Nanobody substitutions against Saccharopolyspora YbaB

The target is the DNA-binding protein YbaB from Saccharopolyspora.

Target sequence: MSKQSSERIAEELAQAQDRYKRAVQQAEELREKQVVVDLESDLGQLVLTAYGELVAVRLNTEELRYANGRSLAEAIKRALEQGEEQARQLREPEEPKGWI

Starting nanobody, numbered sequentially along the chain: QVQLVESGGGVVQPGRSLRLSCAASGFTLSVAIMGWYRQAPGKQRELVASIITFDDNTNYADSVKGRFTISRDNSKNTMYLQMNSLKPEDTAVYYCARSKYAVIGSSEGYLYWGQGTQVTVSS

Computed backbone of the complex, before any changes:
């Protein structure tokens, strides 16, 4: 191998290692983030990871006496959808304002 | 139905303290996402402090860290902002607010708001 080819390979390796280190750091930071979302009708909260995984369901026991199972299930479904959207935004680079 | 009523504002000298209260009704504070915002003349509202009351997870703007403390009393359904070492740049109308979700250092602005309480710090 020529000296120039060896230097180019070394530079490409260093760049790849730097990209890998940045990706690992970003993934670690995301693992520590959580999204907390209110349920409709004051029924409670959901806690999700930055990857949209459900971590906890927190219920407002005072309000539960006025809810039925269908209403609670729908509230949970809608809050999951909202929480998953917020988690997706955390994983994606911020886009310029003004996009629809 | 949801109501947030702020109180405790006033005029104070620099270096003094104030405690703001936010009396909440129409929901249970113990399972809520709450915050304090402020708006100085000619500026947009900015987040000062937030709390997820279920586990007392708190967050603060850099400009108030170490000086302000957010807290709550579930039995009174009331949130507080203890403001110590007040500076002229803390002069603003302070609002309490309820959020639908929390992400690090941010709250969406479609939430319920109080009427605001004026805090003025002047020599």
């Amino acid at each position: 191998m020529s000296k120039q080819s060896s230097e180019r390979i070394a530079e490409e390796l260093a760049q790849a290692q730097d990209r890998y280190k940045r990706a690992v750091q970003q993934a670690e930071e995301l693992r520590e983030k959580q999204v907390v979302v209110d349920l409709e009708s004051d029924l409670g909260q959901l806690v999700l990871t930055a990857y949209g995984e459900l971590v906890a369901v927190r219920l407002n026991t005072e309000e539960l006496r006025y809810a039925n199972g269908r209403s609670l299930a729908e509230a949970i479904k809608r809050a999951l959808e909202q929480g998953e959207e917020q988690a997706r935004q955390l994983r994606e680079p911020e886009e310029p304002k003004g996009w629809i | 139905q949801v109501q947030l009523v702020e109180s405790g504002g006033g005029v104070v000298q620099p270096g003094r303290s104030l405690r703001l209260s936010c009396a909440a009704s129409g929901f249970t504070l113990s399972v809520a996402i709450m915050g304090w915002y402020r708006q100085a003349p000619g500026k947009q509202r900015e987040l000062v402090a937030s709390i997820i009351t279920f586990d007392d997870n708190t967050n603060y703007a850099d400009s108030v860290k170490g000086r302000f403390t957010i807290s709550r009393d579930n039995s009174k359904n009331t949130m507080y902002l203890q403001m110590n070492s007040l500076k002229p740049e803390d002069t603003a109308v302070y609002y309490c607010a309820r959020s639908k979700y929390a992400v690090i250092g941010s709250s969406e602005g479609y939430l319920y708001w109080g009427q605001g309480t004026q805090v003025t710090v002047s020599s």

All structures and effects on binding here are computed rather than measured, and reflect how a structure prediction model judges each interface.

1. T28S, in the nanobody's CDR1, ranks about level with the starting design. The substitution removes a methyl group and keeps the hydroxyl. Neither version can be placed reliably on the target, so there are no contacts to compare, and the starting design remains the current lead.

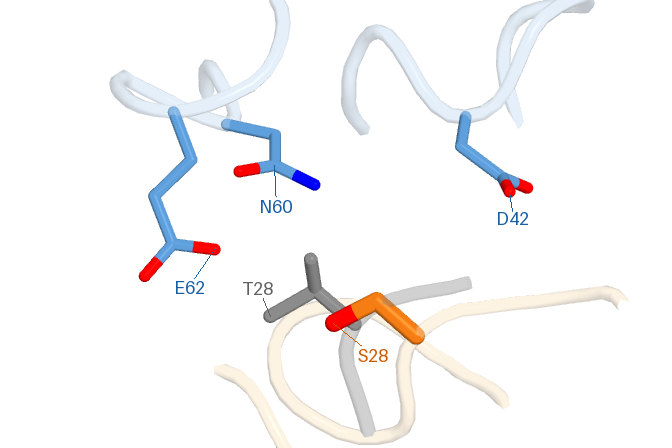
T28S with target D42, N60 and E62, showing the old side chain in gray, the new one in orange and target residues in blue. In every panel, a dashed line is a polar contact in that particular model; a bond that most other predictions lack is treated as absent in the text.

2. F54D, in CDR2, ranks lower and is dropped. An aromatic ring gives way to a short, negatively charged side chain. Losing hydrophobic surface could matter, but with no dependable binding position before or after, contacts cannot explain the result.

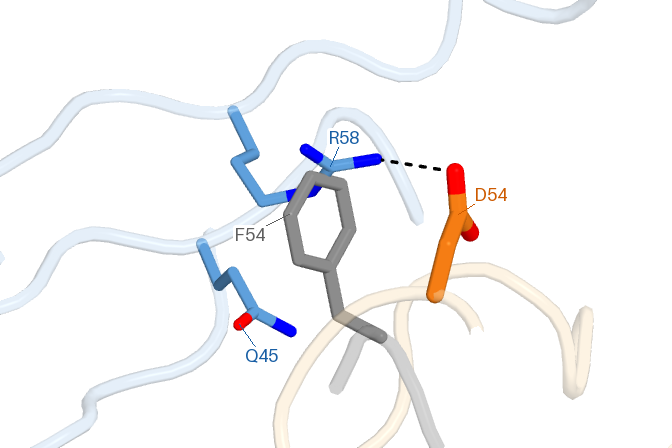
F54D with target Q45 and R58.

3. S30R in CDR1 and Y101L in CDR3 are together predicted to be helpful, and this variant becomes the current lead. The nanobody now takes up a defined position: R30 forms a salt bridge with target E62, while L101 rests against target V35, V37 and Q86. Arginine complements the acid, and leucine plausibly suits the two strand valines better than a larger, more polar tyrosine. Either substitution, or both, could be responsible.

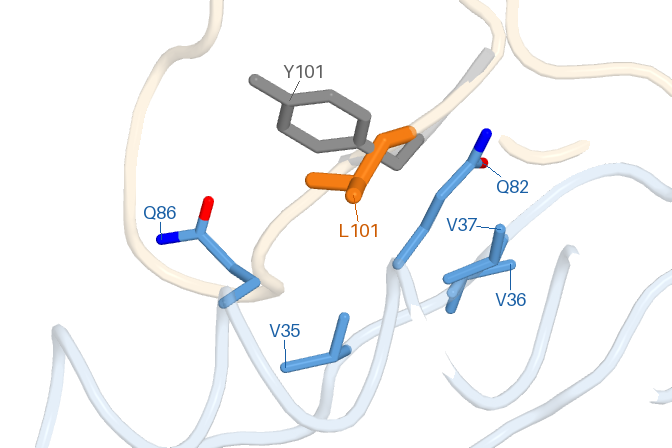
Y101L with target V35, V36, V37, Q82 and Q86.

4. With V31I in CDR1 and G109D in CDR3, the modelled interaction gets much weaker. In the current lead, V31 lies against target G44, Q45 and N60, and G109 has no consistent partner. The variant loses its defined placement. Extra bulk at 31, or added charge and reduced backbone freedom at 109, might be the cause. The pair is discarded.

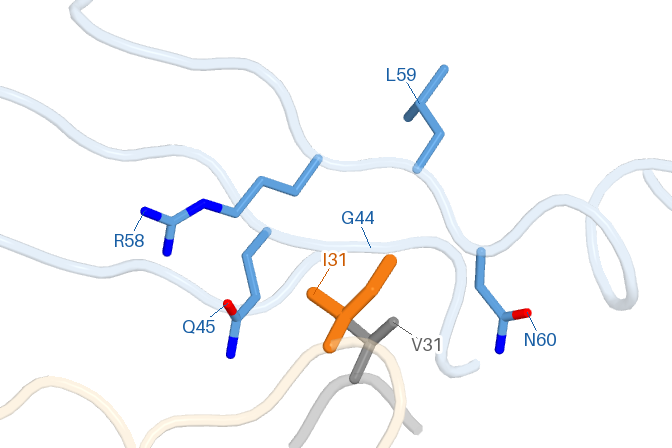
V31I with target G44, Q45, R58, L59 and N60.

5. F54W in CDR2 plus S99K in CDR3 ranks far lower, leaving the current lead in place. F54 had leaned on target R58, and S99 had only grazed target D38; now the docking is uncertain. Lysine near an aspartate looks attractive on paper, but both substitutions add volume, and one or both may not fit.

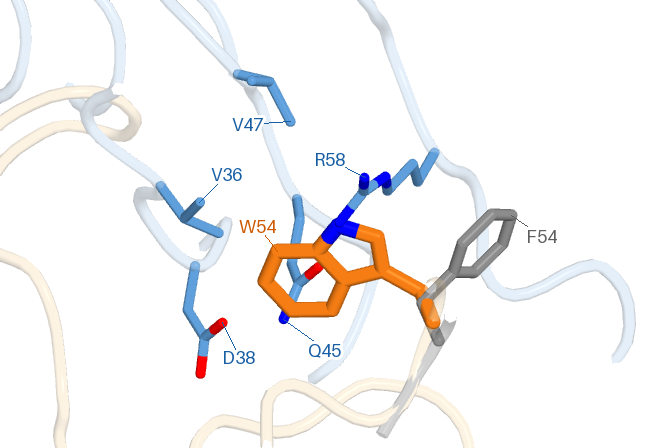
F54W laid onto the earlier design's pose, with target V36, D38, Q45, V47 and R58.

6. S99A, in CDR3, ranks far higher and joins R30 and L101 in the current lead. Alanine makes the same marginal contact with target D38 as serine did, so the local contact does not explain the gain. Nearby, though, binder L101 now also reaches target Q82. Removing the hydroxyl may let the loop settle into a shape that seats the leucine better.

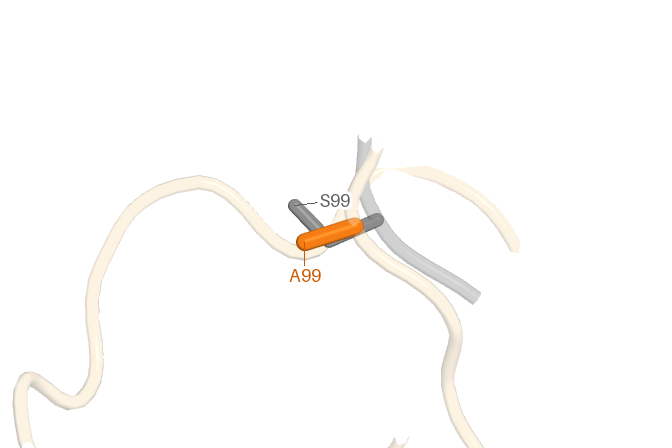
S99A, with no target residue close enough to be drawn.

7. I104L, in CDR3, is predicted to be harmful and is not kept. Both residues make a backbone-to-backbone hydrogen bond with target Q34 and sit against target Q34 and V36, so the contacts offer no explanation. One possibility is that isoleucine, which branches at the beta carbon, better supports the extended backbone needed to pair with a target strand.

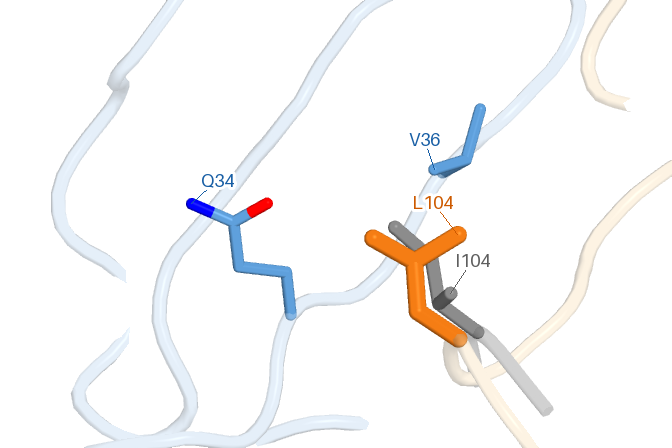
I104L with target Q34 and V36.

8. The CDR1 pair F27E and V31D ranks far below the current lead and is rejected. F27 had brushed target D42, and V31 had covered target G44, Q45 and N60. The variant has no reliable placement. Glutamate could be repelled by target D42, and burying aspartate at 31 would mean stripping water from a charge, so either change is a plausible liability.

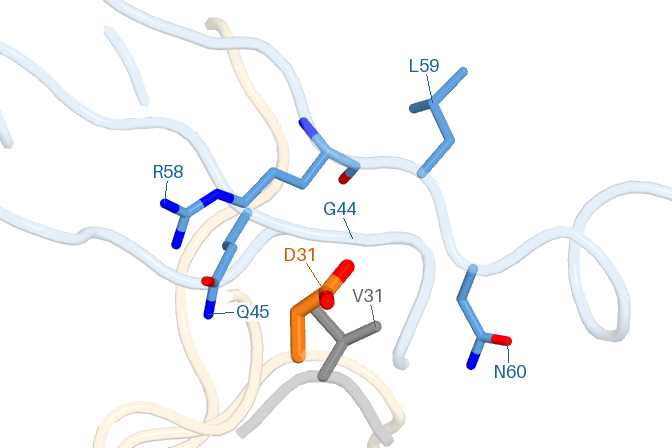
V31D laid onto the earlier design's pose, with target G44, Q45, R58, L59 and N60.

9. R30S and L101Y restore the starting residues at these CDR1 and CDR3 positions, and the modelled interaction gets much weaker. The salt bridge to target E62 disappears. Y101 still meets target V37 and Q86, even hydrogen bonding to the latter, but gives up target V35 and Q82, while binder V103 loses target Q86. The new hydrogen bond apparently cannot repay those losses, so R30 and L101 stay.

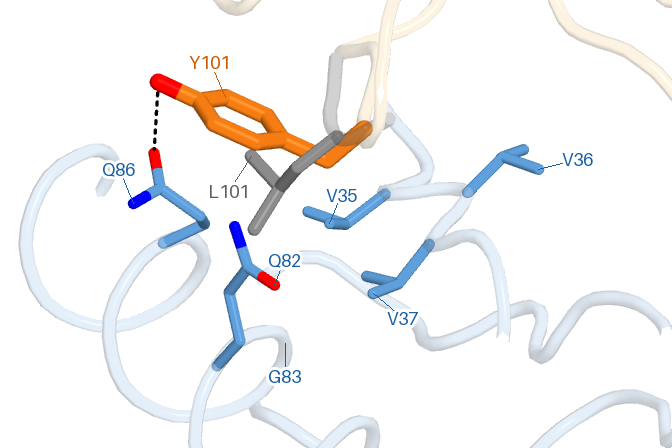
L101Y with target V35, V36, V37, Q82, G83 and Q86.

10. Combining I33A in CDR1 with L101Y in CDR3 is predicted to be very harmful. I33 had contacted target V36 and D38, and L101 had spanned target V35, V37, Q82 and Q86. The complex is no longer modelled with confidence. Shrinking one hydrophobic side chain while enlarging another may spoil the fit at two places along the same target strand. Neither is carried forward.

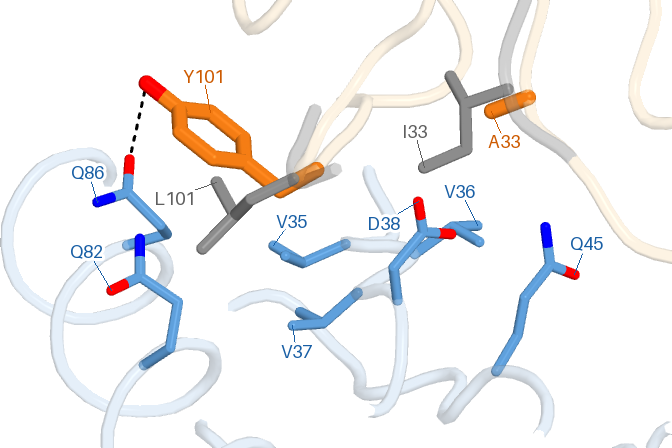
L101Y and I33A with target V35, V36, V37, D38, Q45, Q82 and Q86.

11. I33A in CDR1, this time with G109D in CDR3, also ranks far lower and is dropped. No dependable placement remains. Alanine probably cannot cover target V36 and D38 as I33 does, and G109, despite lacking a steady target contact, may matter for loop shape. Each substitution has now appeared in two unfavorable pairs, but never alone.

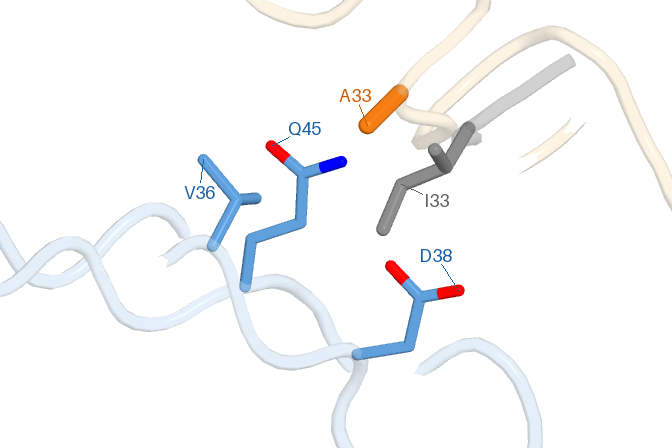
I33A with target V36, D38 and Q45.

12. A32L in CDR1 and I104Q in CDR3 greatly weaken the modelled interaction, so the current lead stands. A32 had been just within reach of target D38 and Q45, while I104 had paired with the backbone of target Q34 and lain against Q34 and V36. The variant's docking is unresolved. Leucine may crowd a small space, and glutamine may be too polar for the valine surface.

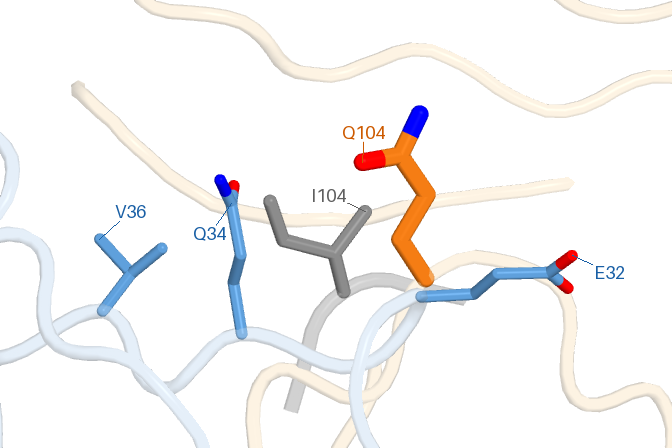
I104Q with target E32, Q34 and V36.

13. The variant carrying A32S in CDR1 and D55Y in CDR2 ranks far lower and is set aside. It cannot be positioned reliably. Tyrosine lacks the charge behind D55's salt bridge with target R58, which is a likely cost. Serine also adds a hydroxyl where A32 skimmed target D38 and Q45, and its share is unknown.

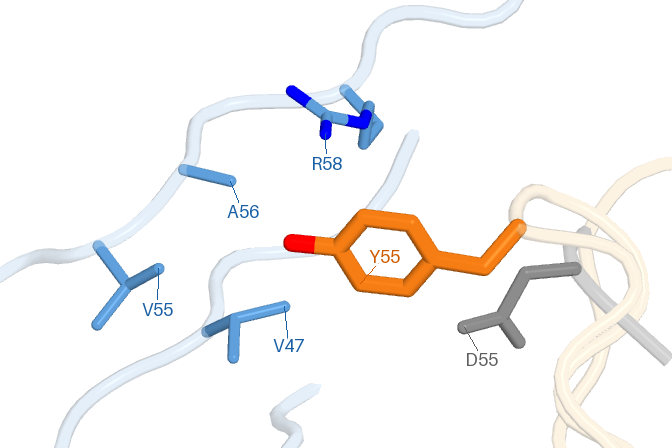
D55Y with target V47, V55, A56 and R58.

14. With V31I in CDR1 and A102I in CDR3, the modelled interaction gets stronger, and both enter the current lead. I31 keeps target G44, Q45 and N60, and I102 keeps the backbone hydrogen bond with target V36, although binder I33 loses touch with target D38. These contacts do not explain the gain; fuller packing at 31 or a greater strand preference at 102 might. Since I31 is accommodated here, suspicion in variant 4 shifts toward G109D, though the backgrounds differ.

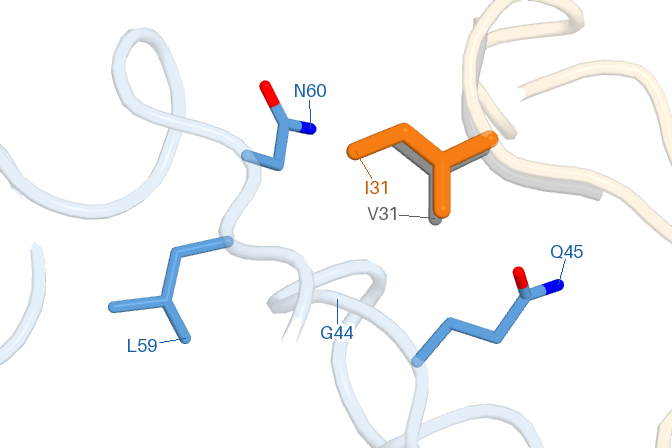
V31I with target G44, Q45, L59 and N60.

15. F27K in CDR1 with F54Q in CDR2 is predicted to be strongly harmful and is not adopted. Where F27 only grazed target D42, K27 lies against it and hydrogen bonds to the backbone of target L39. Binder T28 also gains contact with target D42, and Q54 stays against target R58 while adding a hydrogen bond to it. However, binder I52 loses target V36, and binder K100 loses its packing against target D38. The new polar contacts, which compete with water, seem a poor trade for that packing and two aromatic rings.

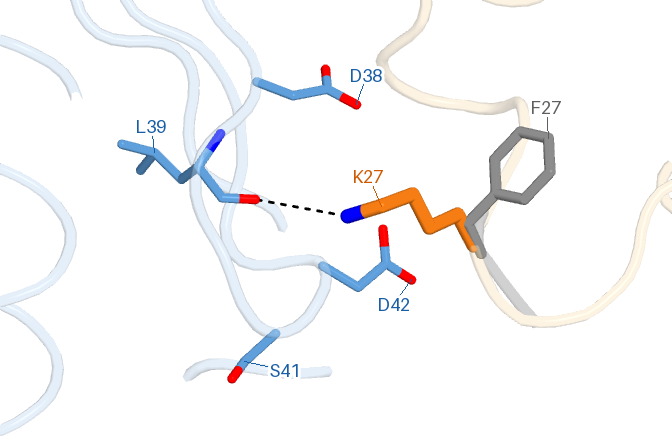
F27K with target D38, L39, S41 and D42.

16. I102F and V103I, neighbors in CDR3, together rank far lower and are discarded. F102 preserves the backbone hydrogen bond with target V36, and I103 adds target K33 to the existing Q86 and L90 contacts. Meanwhile binder K100 no longer rests against target D38. The larger side chains may nudge the loop out of its best fit.

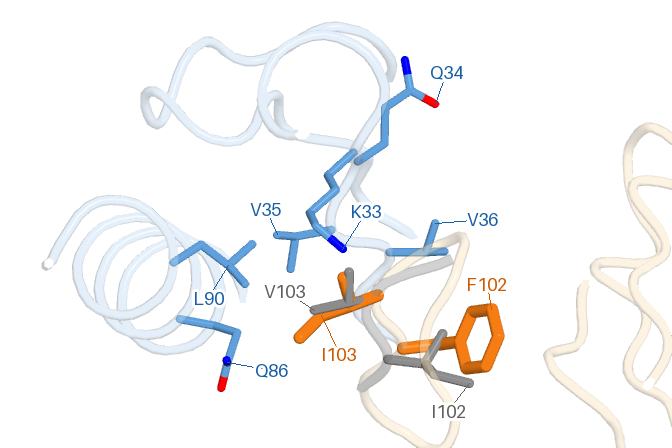
V103I and I102F with target K33, Q34, V35, V36, Q86 and L90.

17. L101F, alone in CDR3, makes the modelled interaction much weaker. The ring retains target V37, Q82 and Q86 but misses V35. Packing is also lost between binder K100 and target D38, and between binder V103 and target Q86. This resembles the tyrosine in variant 9 and suggests that the site between target strand and helix fits leucine better than an aromatic ring. L101 stays.

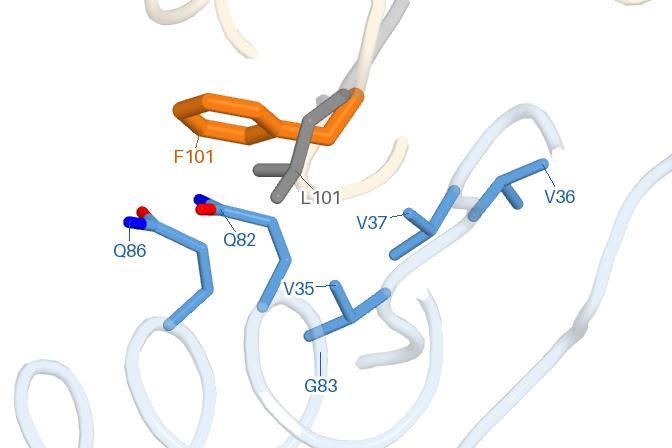
L101F with target V35, V36, V37, Q82, G83 and Q86.

18. I102L, in CDR3, ranks far below the current lead and is rejected. The backbone hydrogen bond with target V36 persists, and binder I33 even regains target D38, so the contacts do not account for the drop. As at 104, moving the branch away from the beta carbon may make a strand conformation less favorable.

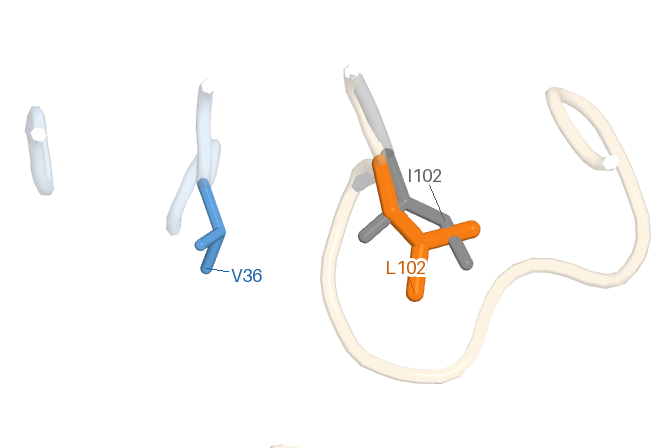
I102L with target V36.

19. A32V in CDR1 plus D55S in CDR2 is predicted to be very harmful, and neither is kept. A32 had lightly touched target Q45, and D55 had formed the salt bridge with target R58; the variant has no trustworthy placement. As in variant 13, added bulk at 32 and lost charge at 55 are both reasonable explanations and cannot be separated.

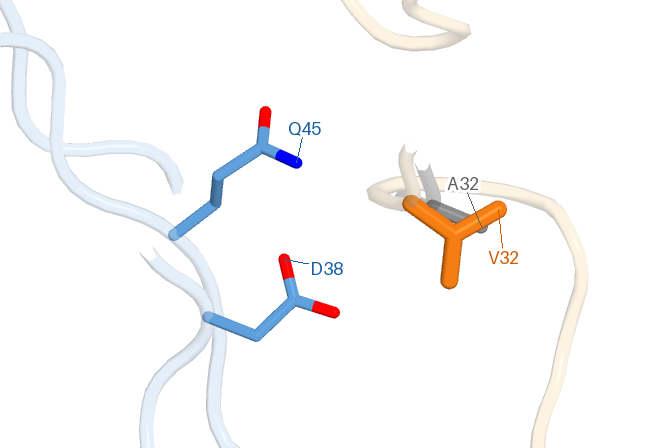
A32V laid onto the earlier design's pose, with target D38 and Q45.

The best design overall is variant 14, which carries S30R, V31I, S99A, Y101L and A102I. It ranks far higher than the starting nanobody, and its interface is predicted with confidence.

Final sequence: QVQLVESGGGVVQPGRSLRLSCAASGFTLRIAIMGWYRQAPGKQRELVASIITFDDNTNYADSVKGRFTISRDNSKNTMYLQMNSLKPEDTAVYYCARAKLIVIGSSEGYLYWGQGTQVTVSS

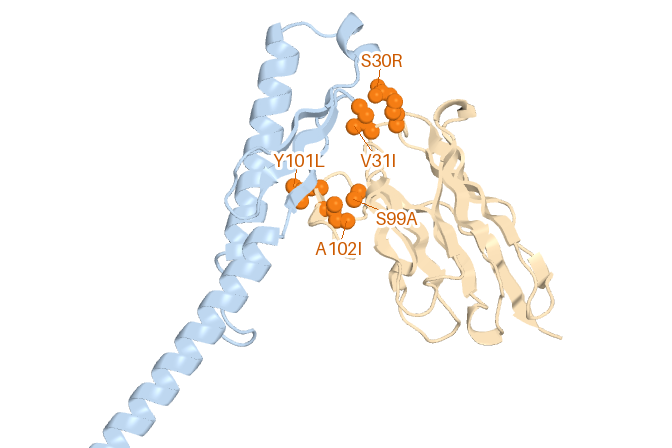
The whole final complex, with the target in pale blue, the binder in pale orange and side chains that differ from the start as orange spheres.

The predictions favor a binder whose CDR3 runs alongside the target's strand, with binder K100, I102 and I104 making backbone hydrogen bonds to target D38, V36 and Q34, respectively. Isoleucine is preferred to leucine at both 102 and 104, and alanine to serine at 99. Leucine at 101 links target V35 and V37 with helix residues Q82 and Q86, while binder V103 meets target Q86 and L90.

Around that core, the favored design puts hydrophobic I33 and I52 against target V36, and I31 against target G44, Q45 and N60. Charges are matched, with binder R98 opposite target D38 and binder D55 opposite target R58, which binder F54 also covers. In the final model, binder T28 makes a backbone hydrogen bond to target D42, and R30 hydrogen bonds to target N60 in place of its earlier salt bridge with E62.

The clearest things to avoid are an aromatic ring at 101 and leucine at 102 or 104. Paired substitutions argue more tentatively against enlarging A32, trimming I33, removing the charge of D55, replacing F27, or putting aspartate at 31 or 109, and every variant that replaces F54 ranks lower. Overall, the predictions favor keeping strand pairing and close aliphatic packing over adding side-chain hydrogen bonds at their expense.